How does a protein grip a surface where greasy side chains, charged groups and exposed backbone lie side by side? It must cover the hydrophobic patches while offering partners to the polar groups it shields from water. That is the problem facing this nanobody, whose target is a DNA-binding phage zinc finger domain-containing protein from Alphaproteobacteria. All structures and changes in binding described here come from computation, not experiment.

Target sequence: MPDFTAHRHPALAVSCPICGEDCGHWCRTRNGRTAGDLHDARQAEADRQFIEQHGYGAAMVHAASGWLVDPRGCARD

Starting nanobody: QVQLVESGGALVQPGGSLRLSCAASGFTVRNYFLRWYRQAPGKEREWVAGMNPSGTETSYEDSVKGRFTISRDDARNTVYLQMNSLKPEDTAVYYCNVLSLANYWGQGTQVTVSS

Backbone model:
């Protein structure tokens, strides 16, 4: 199961369905260069797996120590 | 410059109905998981309802199931919460939320259910 707290950007927890870059690796353009932003489809896939894993009420919180999961979604960023 | 603006909060009697709106700008609502939360005075914020991007799946907190319905209008880029059979316990500030990795929240709209 993906660990959304393990990376500098939580969407890196999943593979990109567009460019095929694996967990932990930033997206690449069709030319093989580092993309400016993660692909929208990768972010959508991360959201889908996050909801599947943690439920509709959970939220990501960006704390000083890094990314955290709040299972009840009651904290603010 | 993502923005979410909730509206439609009002004072209603128990048993009444109310529809909340959440107008979104800076993104397209159909691409995201959409959620409603609420926070009553002196309590933690709690999740109320959610919808997947395709709109084919909705989910509700147990105390609102059968009474509240999340929906959206893609043409207006707006999310709704229809609240029926309102109870005093539903009194809260209601917030819409878009699940993205930055989590975007609106300012909230006050719903008060009182005789």
């Amino acid at each position: 199961m993906p660990d959304f707290t393990a990376h500098r950007h939580p969407a890196l927890a999943v593979s990109c369905p567009i460019c095929g870059e694996d967990c932990g690796h930033w997206c690449r353009t069709r030319n093989g260069r580092t993309a400016g932003d993660l692909h929208d489809a990768r972010q959508a896939e991360a959201d889908r797996q996050f909801i599947e894993q943690h439920g509709y009420g959970a939220a990501m919180v960006h704390a000083a120590s890094g990314w955290l999961v709040d299972p009840r979604g009651c904290a603010r960023d | 410059q993502v923005q979410l603006v909730e509206s439609g909060g009002a004072l209603v009697q128990p048993g009444g109905s109310l529809r909340l709106s959440c107008a979104a700008s800076g993104f397209t609502v159909r691409n995201y998981f959409l959620r409603w939360y609420r926070q009553a005075p002196g309590k933690e914020r709690e999740w109320v309802a959610g919808m997947n991007p395709s709109g084919t799946e909705t989910s509700y907190e147990d105390s609102v199931k059968g009474r509240f319905t999340i929906s959206r209008d893609d043409a207006r880029n707006t999310v709704y919460l229809q609240m029926n059979s309102l109870k005093p316990e539903d009194t809260a500030v209601y917030y819409c939320n878009v699940l993205s990795l930055a989590n975007y929240w609106g300012q909230g709209t006050q719903v008060t259910v009182s005789s």

Numbering runs sequentially along each chain, without an antibody scheme. Each mutant is built from, and compared with, the incumbent, the best nanobody so far.

## Mutant 1

Q: Does the L99N, S100E, L101V mutant represent an improvement in binding?

A: No, a large regression is predicted. In the binder's CDR3, residue 99 trades packing against target D47, F50 and I51 for a hydrogen bond to Q43. E100 reaches the backbone of target M60, and V101 moves toward target F4 and F50. The nanobody shifts, and its N103 loses a hydrogen bond to that same M60 backbone. No single substitution can be blamed.

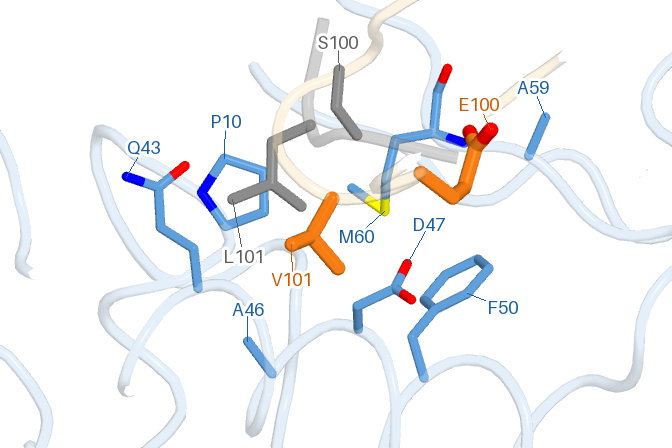
L101V and S100E near target D47, F50 and M60, with old side chains gray, new ones orange and target residues blue. In every panel, a dashed line is a polar contact in that particular model; only those that persist from model to model count as bonds in the text.

## Mutant 2

Q: Does R35Q leave affinity intact?

A: No, predicted affinity drops sharply. Binder R35, in CDR1, hydrogen-bonds to the target backbone at Y56 and A58, whereas the mutant finds no reliable placement. Glutamine, shorter and uncharged, probably cannot replace those bonds.

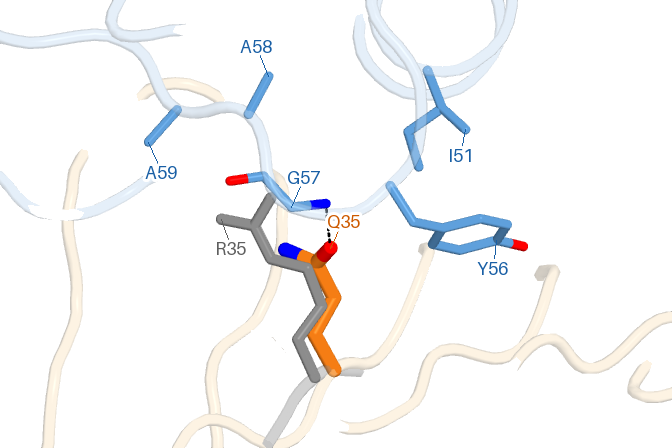
R35Q beside target Y56, G57 and A58.

## Mutant 3

Q: Do G50Y, L99K, S100Y and N103Y damage the interface?

A: Yes, binding is expected to suffer badly, and no convincing complex emerges. Binder G50 and S100 only graze target Y56 and D47, so tyrosines there may crowd the site, while lysine brings charge to a partly hydrophobic patch.

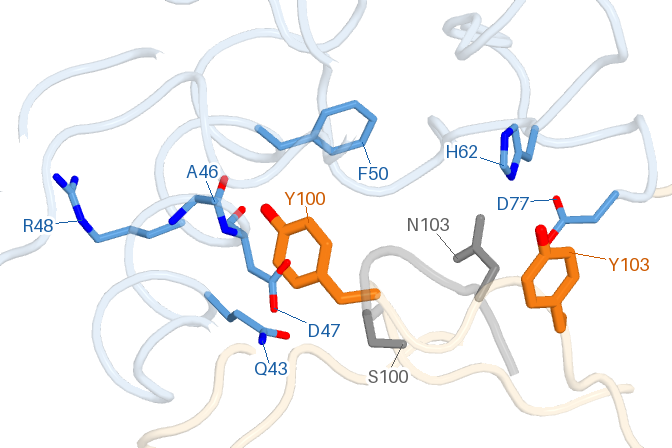
N103Y and S100Y, overlaid on the incumbent's pose, near target D47, F50 and D77.

## Mutant 4

Q: Do S100E, L101V and A102S improve or worsen binding?

A: They worsen predicted binding greatly. Of these CDR3 residues, only L101 starts with substantial contacts, against target H9, P10 and A11. The mutant's placement is too uncertain to reveal a cause.

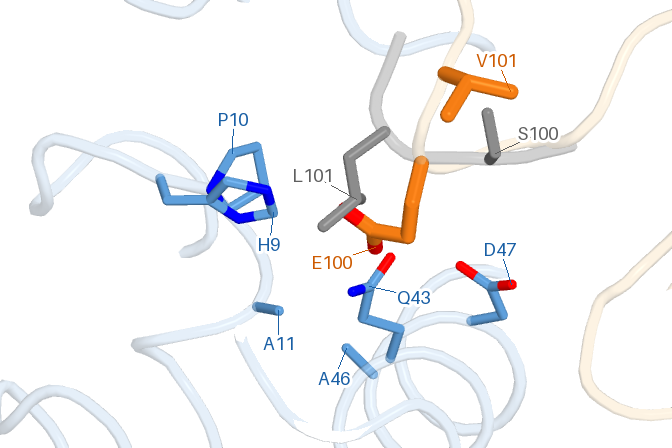
L101V and S100E near target H9, P10, A11 and D47.

## Mutant 5

Q: If F33S were made, would binding suffer?

A: Yes, modelled binding suffers severely. This CDR1 ring rests against target D47, R48, I51 and Y56. Serine hydrogen-bonds to D47 and still touches I51, but that apparently cannot repay the loss of broad aromatic packing.

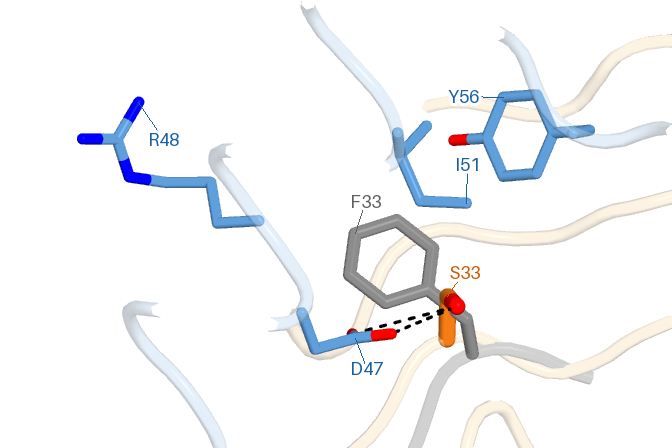
F33S among target D47, R48, I51 and Y56.

## Mutant 6

Q: Is the F33Y, E57D, S59R, L101V mutant an improvement?

A: Yes, a predicted improvement, and it replaces the starting design as incumbent. Binder Y33 preserves the ring's contacts. In CDR2, D57 still hydrogen-bonds to target Y56, and R59 still lies against it. V101 keeps leucine's partners and adds target W67, while framework Y37 gains packing against target G57. A closer fit may explain the gain, but the credit cannot be divided.

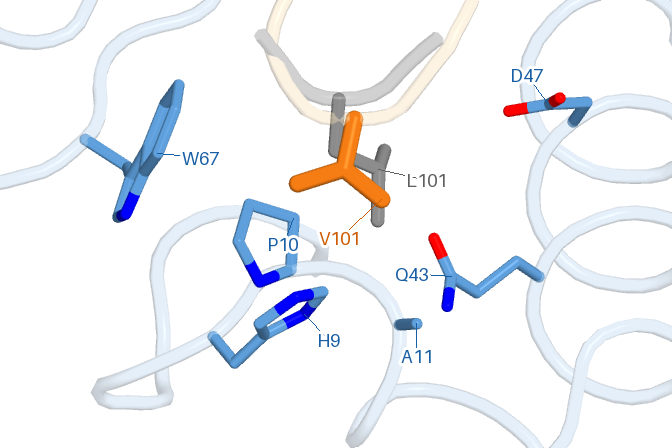
L101V beside target H9, P10, A11 and W67.

## Mutant 7

Q: Does L99N leave affinity unchanged?

A: No, computed affinity actually increases, and N99 is carried forward. It gives up leucine's packing against target D47, F50 and I51 to hydrogen-bond with Q43. Binder Y32 settles against target Q43, A44 and D47, although binder N103 loses its bond to target M60. A small amide may help the neighbouring loops sit better along this helix.

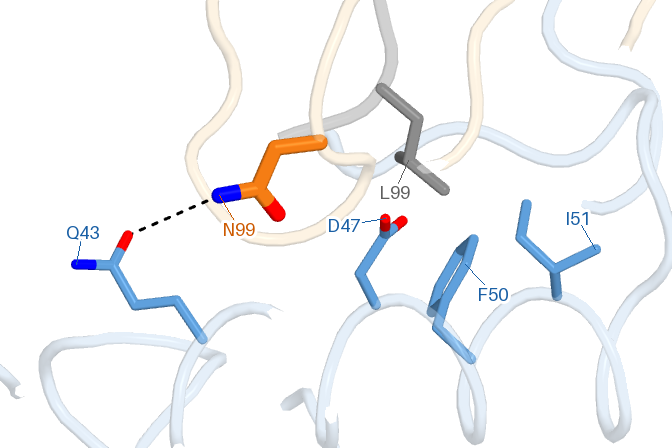
L99N near target Q43, D47, F50 and I51.

## Mutant 8

Q: Would R35Y, N99Q and N103F damage the interface?

A: Yes, predicted binding suffers heavily, with no dependable docking arrangement. The incumbent's R35 and N99 both supply hydrogen bonds, and its N103 touches target W67. Losing arginine is a plausible cause, given R35Q, but is not isolated here.

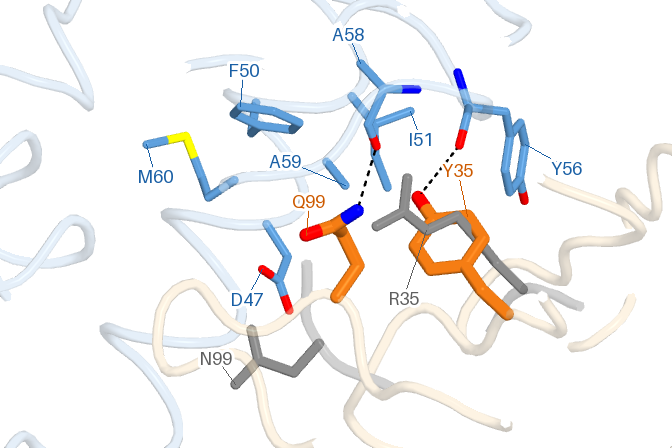
R35Y and N99Q near target D47, I51, Y56 and A58.

## Mutant 9

Q: Can you tell whether Y32I, Y33W, D57E and S100N improve or worsen binding?

A: They are predicted to worsen it greatly. In the incumbent, Y32, Y33 and S100 all meet target D47, with serine now hydrogen-bonding to it. Reshaping all three may spoil that fit, though the mutant's own contacts remain uncertain.

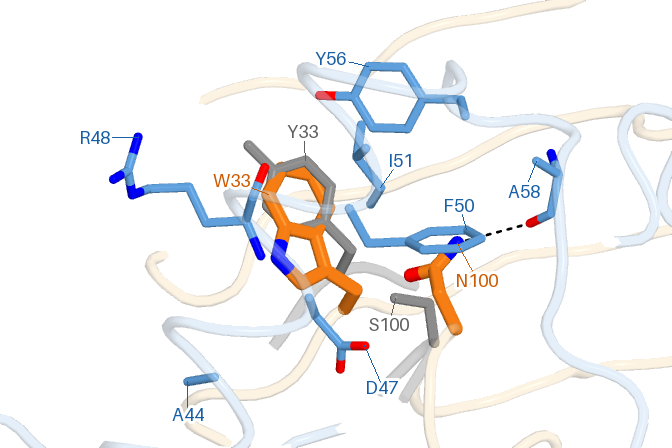
S100N and Y33W around target D47, R48, F50 and I51.

## Mutant 10

Q: If S100E were made alone, would binding suffer?

A: Yes, computed binding falls steeply. Binder S100 hydrogen-bonds to target D47 through both side chain and backbone. Glutamate keeps only the backbone bond, leaves target I51 and reaches A59 and the M60 backbone. The lost bond and an extra negative charge near D47 may outweigh those gains in this incumbent.

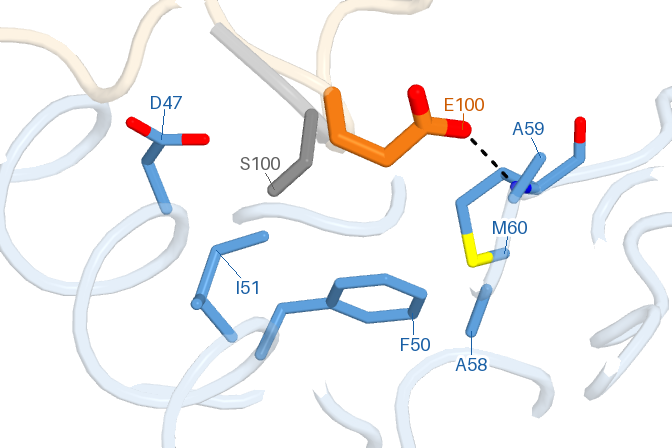
S100E beside target D47, F50, A59 and M60.

## Mutant 11

Q: Do R59Y, N99D and V101Y add up to an improvement?

A: No, the prediction is a major regression, without a trustworthy pose. The incumbent's V101 nestles among target F4, P10, A11, A46, D47 and F50, where tyrosine may not fit. Aspartate at binder position 99 could also repel target D47.

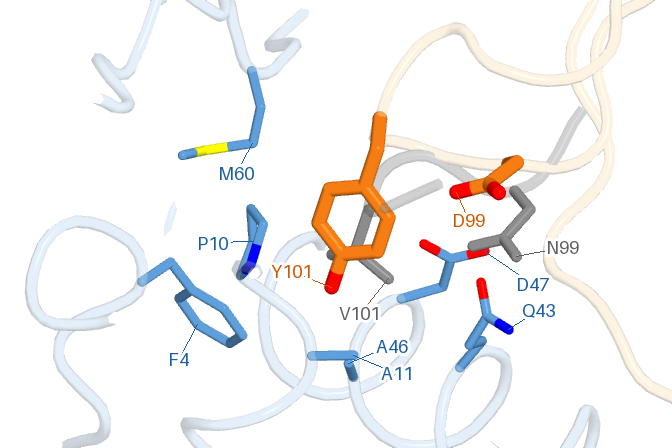
V101Y and N99D near target F4, P10, Q43 and D47.

## Mutant 12

Q: Does Y32F leave affinity intact?

A: Yes, predicted affinity is about the same, so the incumbent stays. Either CDR1 ring lies against target Q43, A44 and D47, suggesting that the hydroxyl contributes little.

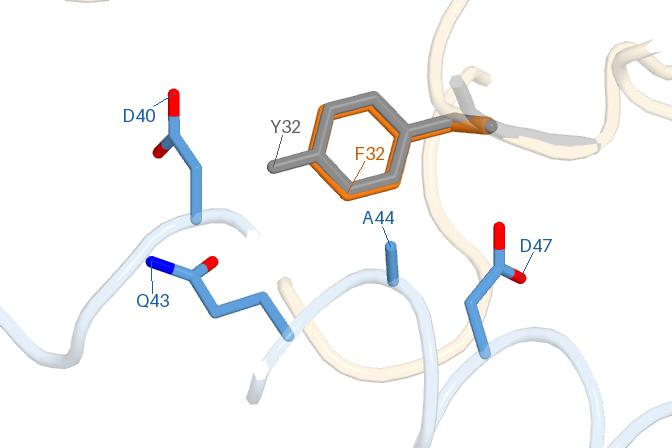
Y32F against target Q43, A44 and D47.

## Mutant 13

Q: Does N99T damage the interface?

A: Yes, binding is expected to suffer greatly. Threonine loses the hydrogen bond to target Q43 and merely brushes D47. Binder Y32 and R35 also lose some packing, and new backbone bonds elsewhere apparently cannot compensate. Asparagine's reach and shape seem to matter beyond simple polarity.

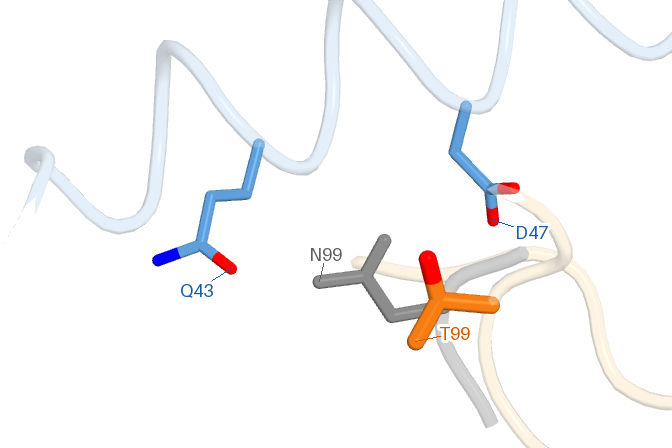
N99T beside target Q43 and D47.

## Mutant 14

Q: Does A102S improve or worsen binding?

A: Neither; the prediction looks neutral, and the incumbent stays. This CDR3 alanine only skims target Q43, and serine finds no lasting partner. A hydrogen bond from binder Q39 to target R76 disappears at little apparent cost.

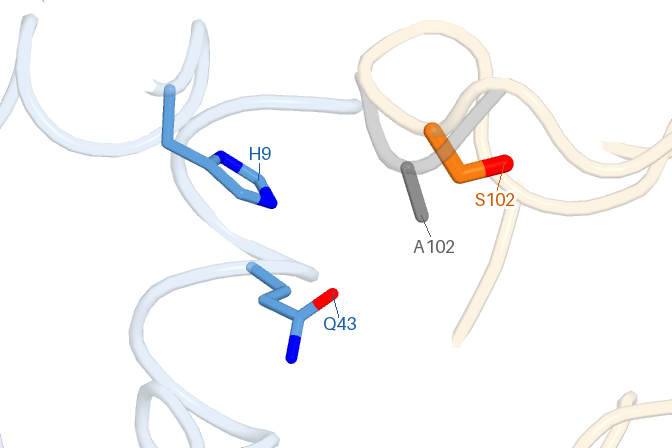
A102S near target H9 and Q43.

## Mutant 15

Q: If Y32A, Y33F, D57G and N99A were made, would binding suffer?

A: Yes, predicted binding is far weaker, and the complex cannot be modelled with confidence. The binder loses a ring that covers the target helix and side chains that hydrogen-bond to target Y56 and Q43. Any of these losses could contribute.

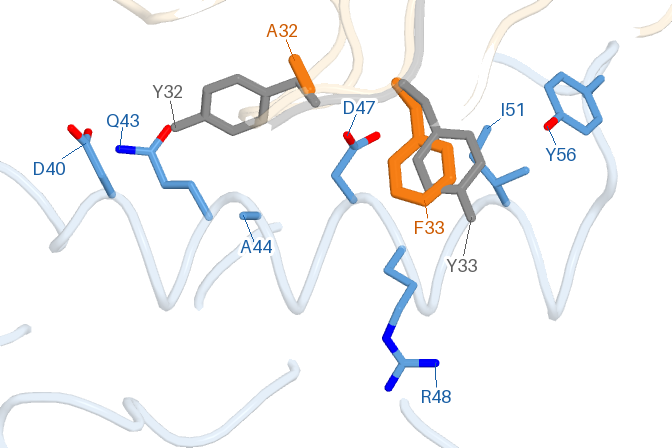
Y33F and Y32A, overlaid on the incumbent's pose, near target Q43, D47 and Y56.

## Mutant 16

Q: Does the Y32F, S100E, N103H mutant represent an improvement?

A: Yes, an improvement is predicted, and all three substitutions are kept. Binder F32 retains its helix contacts, while E100 leaves target D47 to lie against F50, A59 and M60, hydrogen-bonding to the M60 backbone. Binder H103 still touches target W67, and adds packing against M60 and D77 plus a hydrogen bond to D77. Since Y32F alone looks neutral and S100E alone harmful, the substitutions seem to cooperate, though N103H is never tested separately.

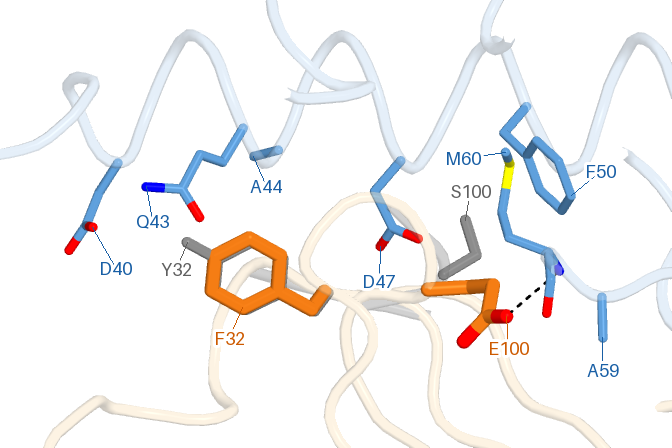
S100E and Y32F near target Q43, D47, F50 and M60.

## What the target wants

Mutant 16 is the best design overall, with far better predicted binding than the start. It carries Y32F, F33Y, E57D, S59R, L99N, S100E, L101V and N103H.

Final sequence: QVQLVESGGALVQPGGSLRLSCAASGFTVRNFYLRWYRQAPGKEREWVAGMNPSGTDTRYEDSVKGRFTISRDDARNTVYLQMNSLKPEDTAVYYCNVNEVAHYWGQGTQVTVSS

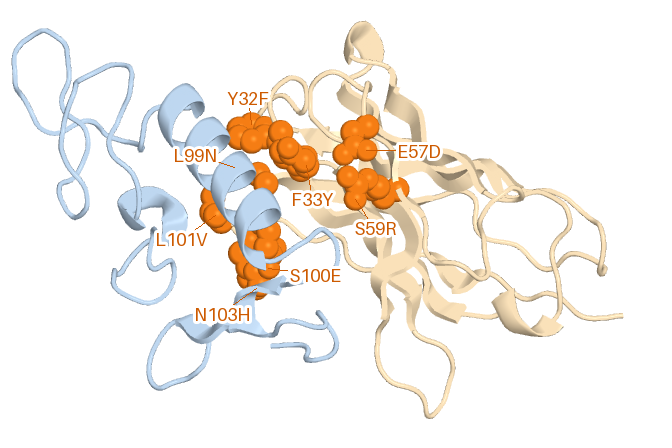
The final complex, with the target pale blue, the binder pale orange and substituted side chains as orange spheres.

Along the target helix spanning Q43 to I51, the predictions favor aromatic rings at binder positions 32 and 33, asparagine at 99 and a compact hydrophobic residue at 101. Around target Y56, they favor keeping binder R35 for backbone hydrogen bonds, with D57 and R59 alongside. The binder's framework also carries part of the modelled interface: Y37, R45 and W47 bond to target backbone, and E44 forms a salt bridge with target R72.

Binder position 100 depends on its neighbours, with glutamate favored over serine only in the company of F32 and H103. Position 102 accepts alanine or serine. The predictions argue against replacing R35, removing the ring at 33 or putting threonine at 99. Less certainly, since these substitutions come only in groups, they also discourage tyrosine at 100 or 101 and charge at 99.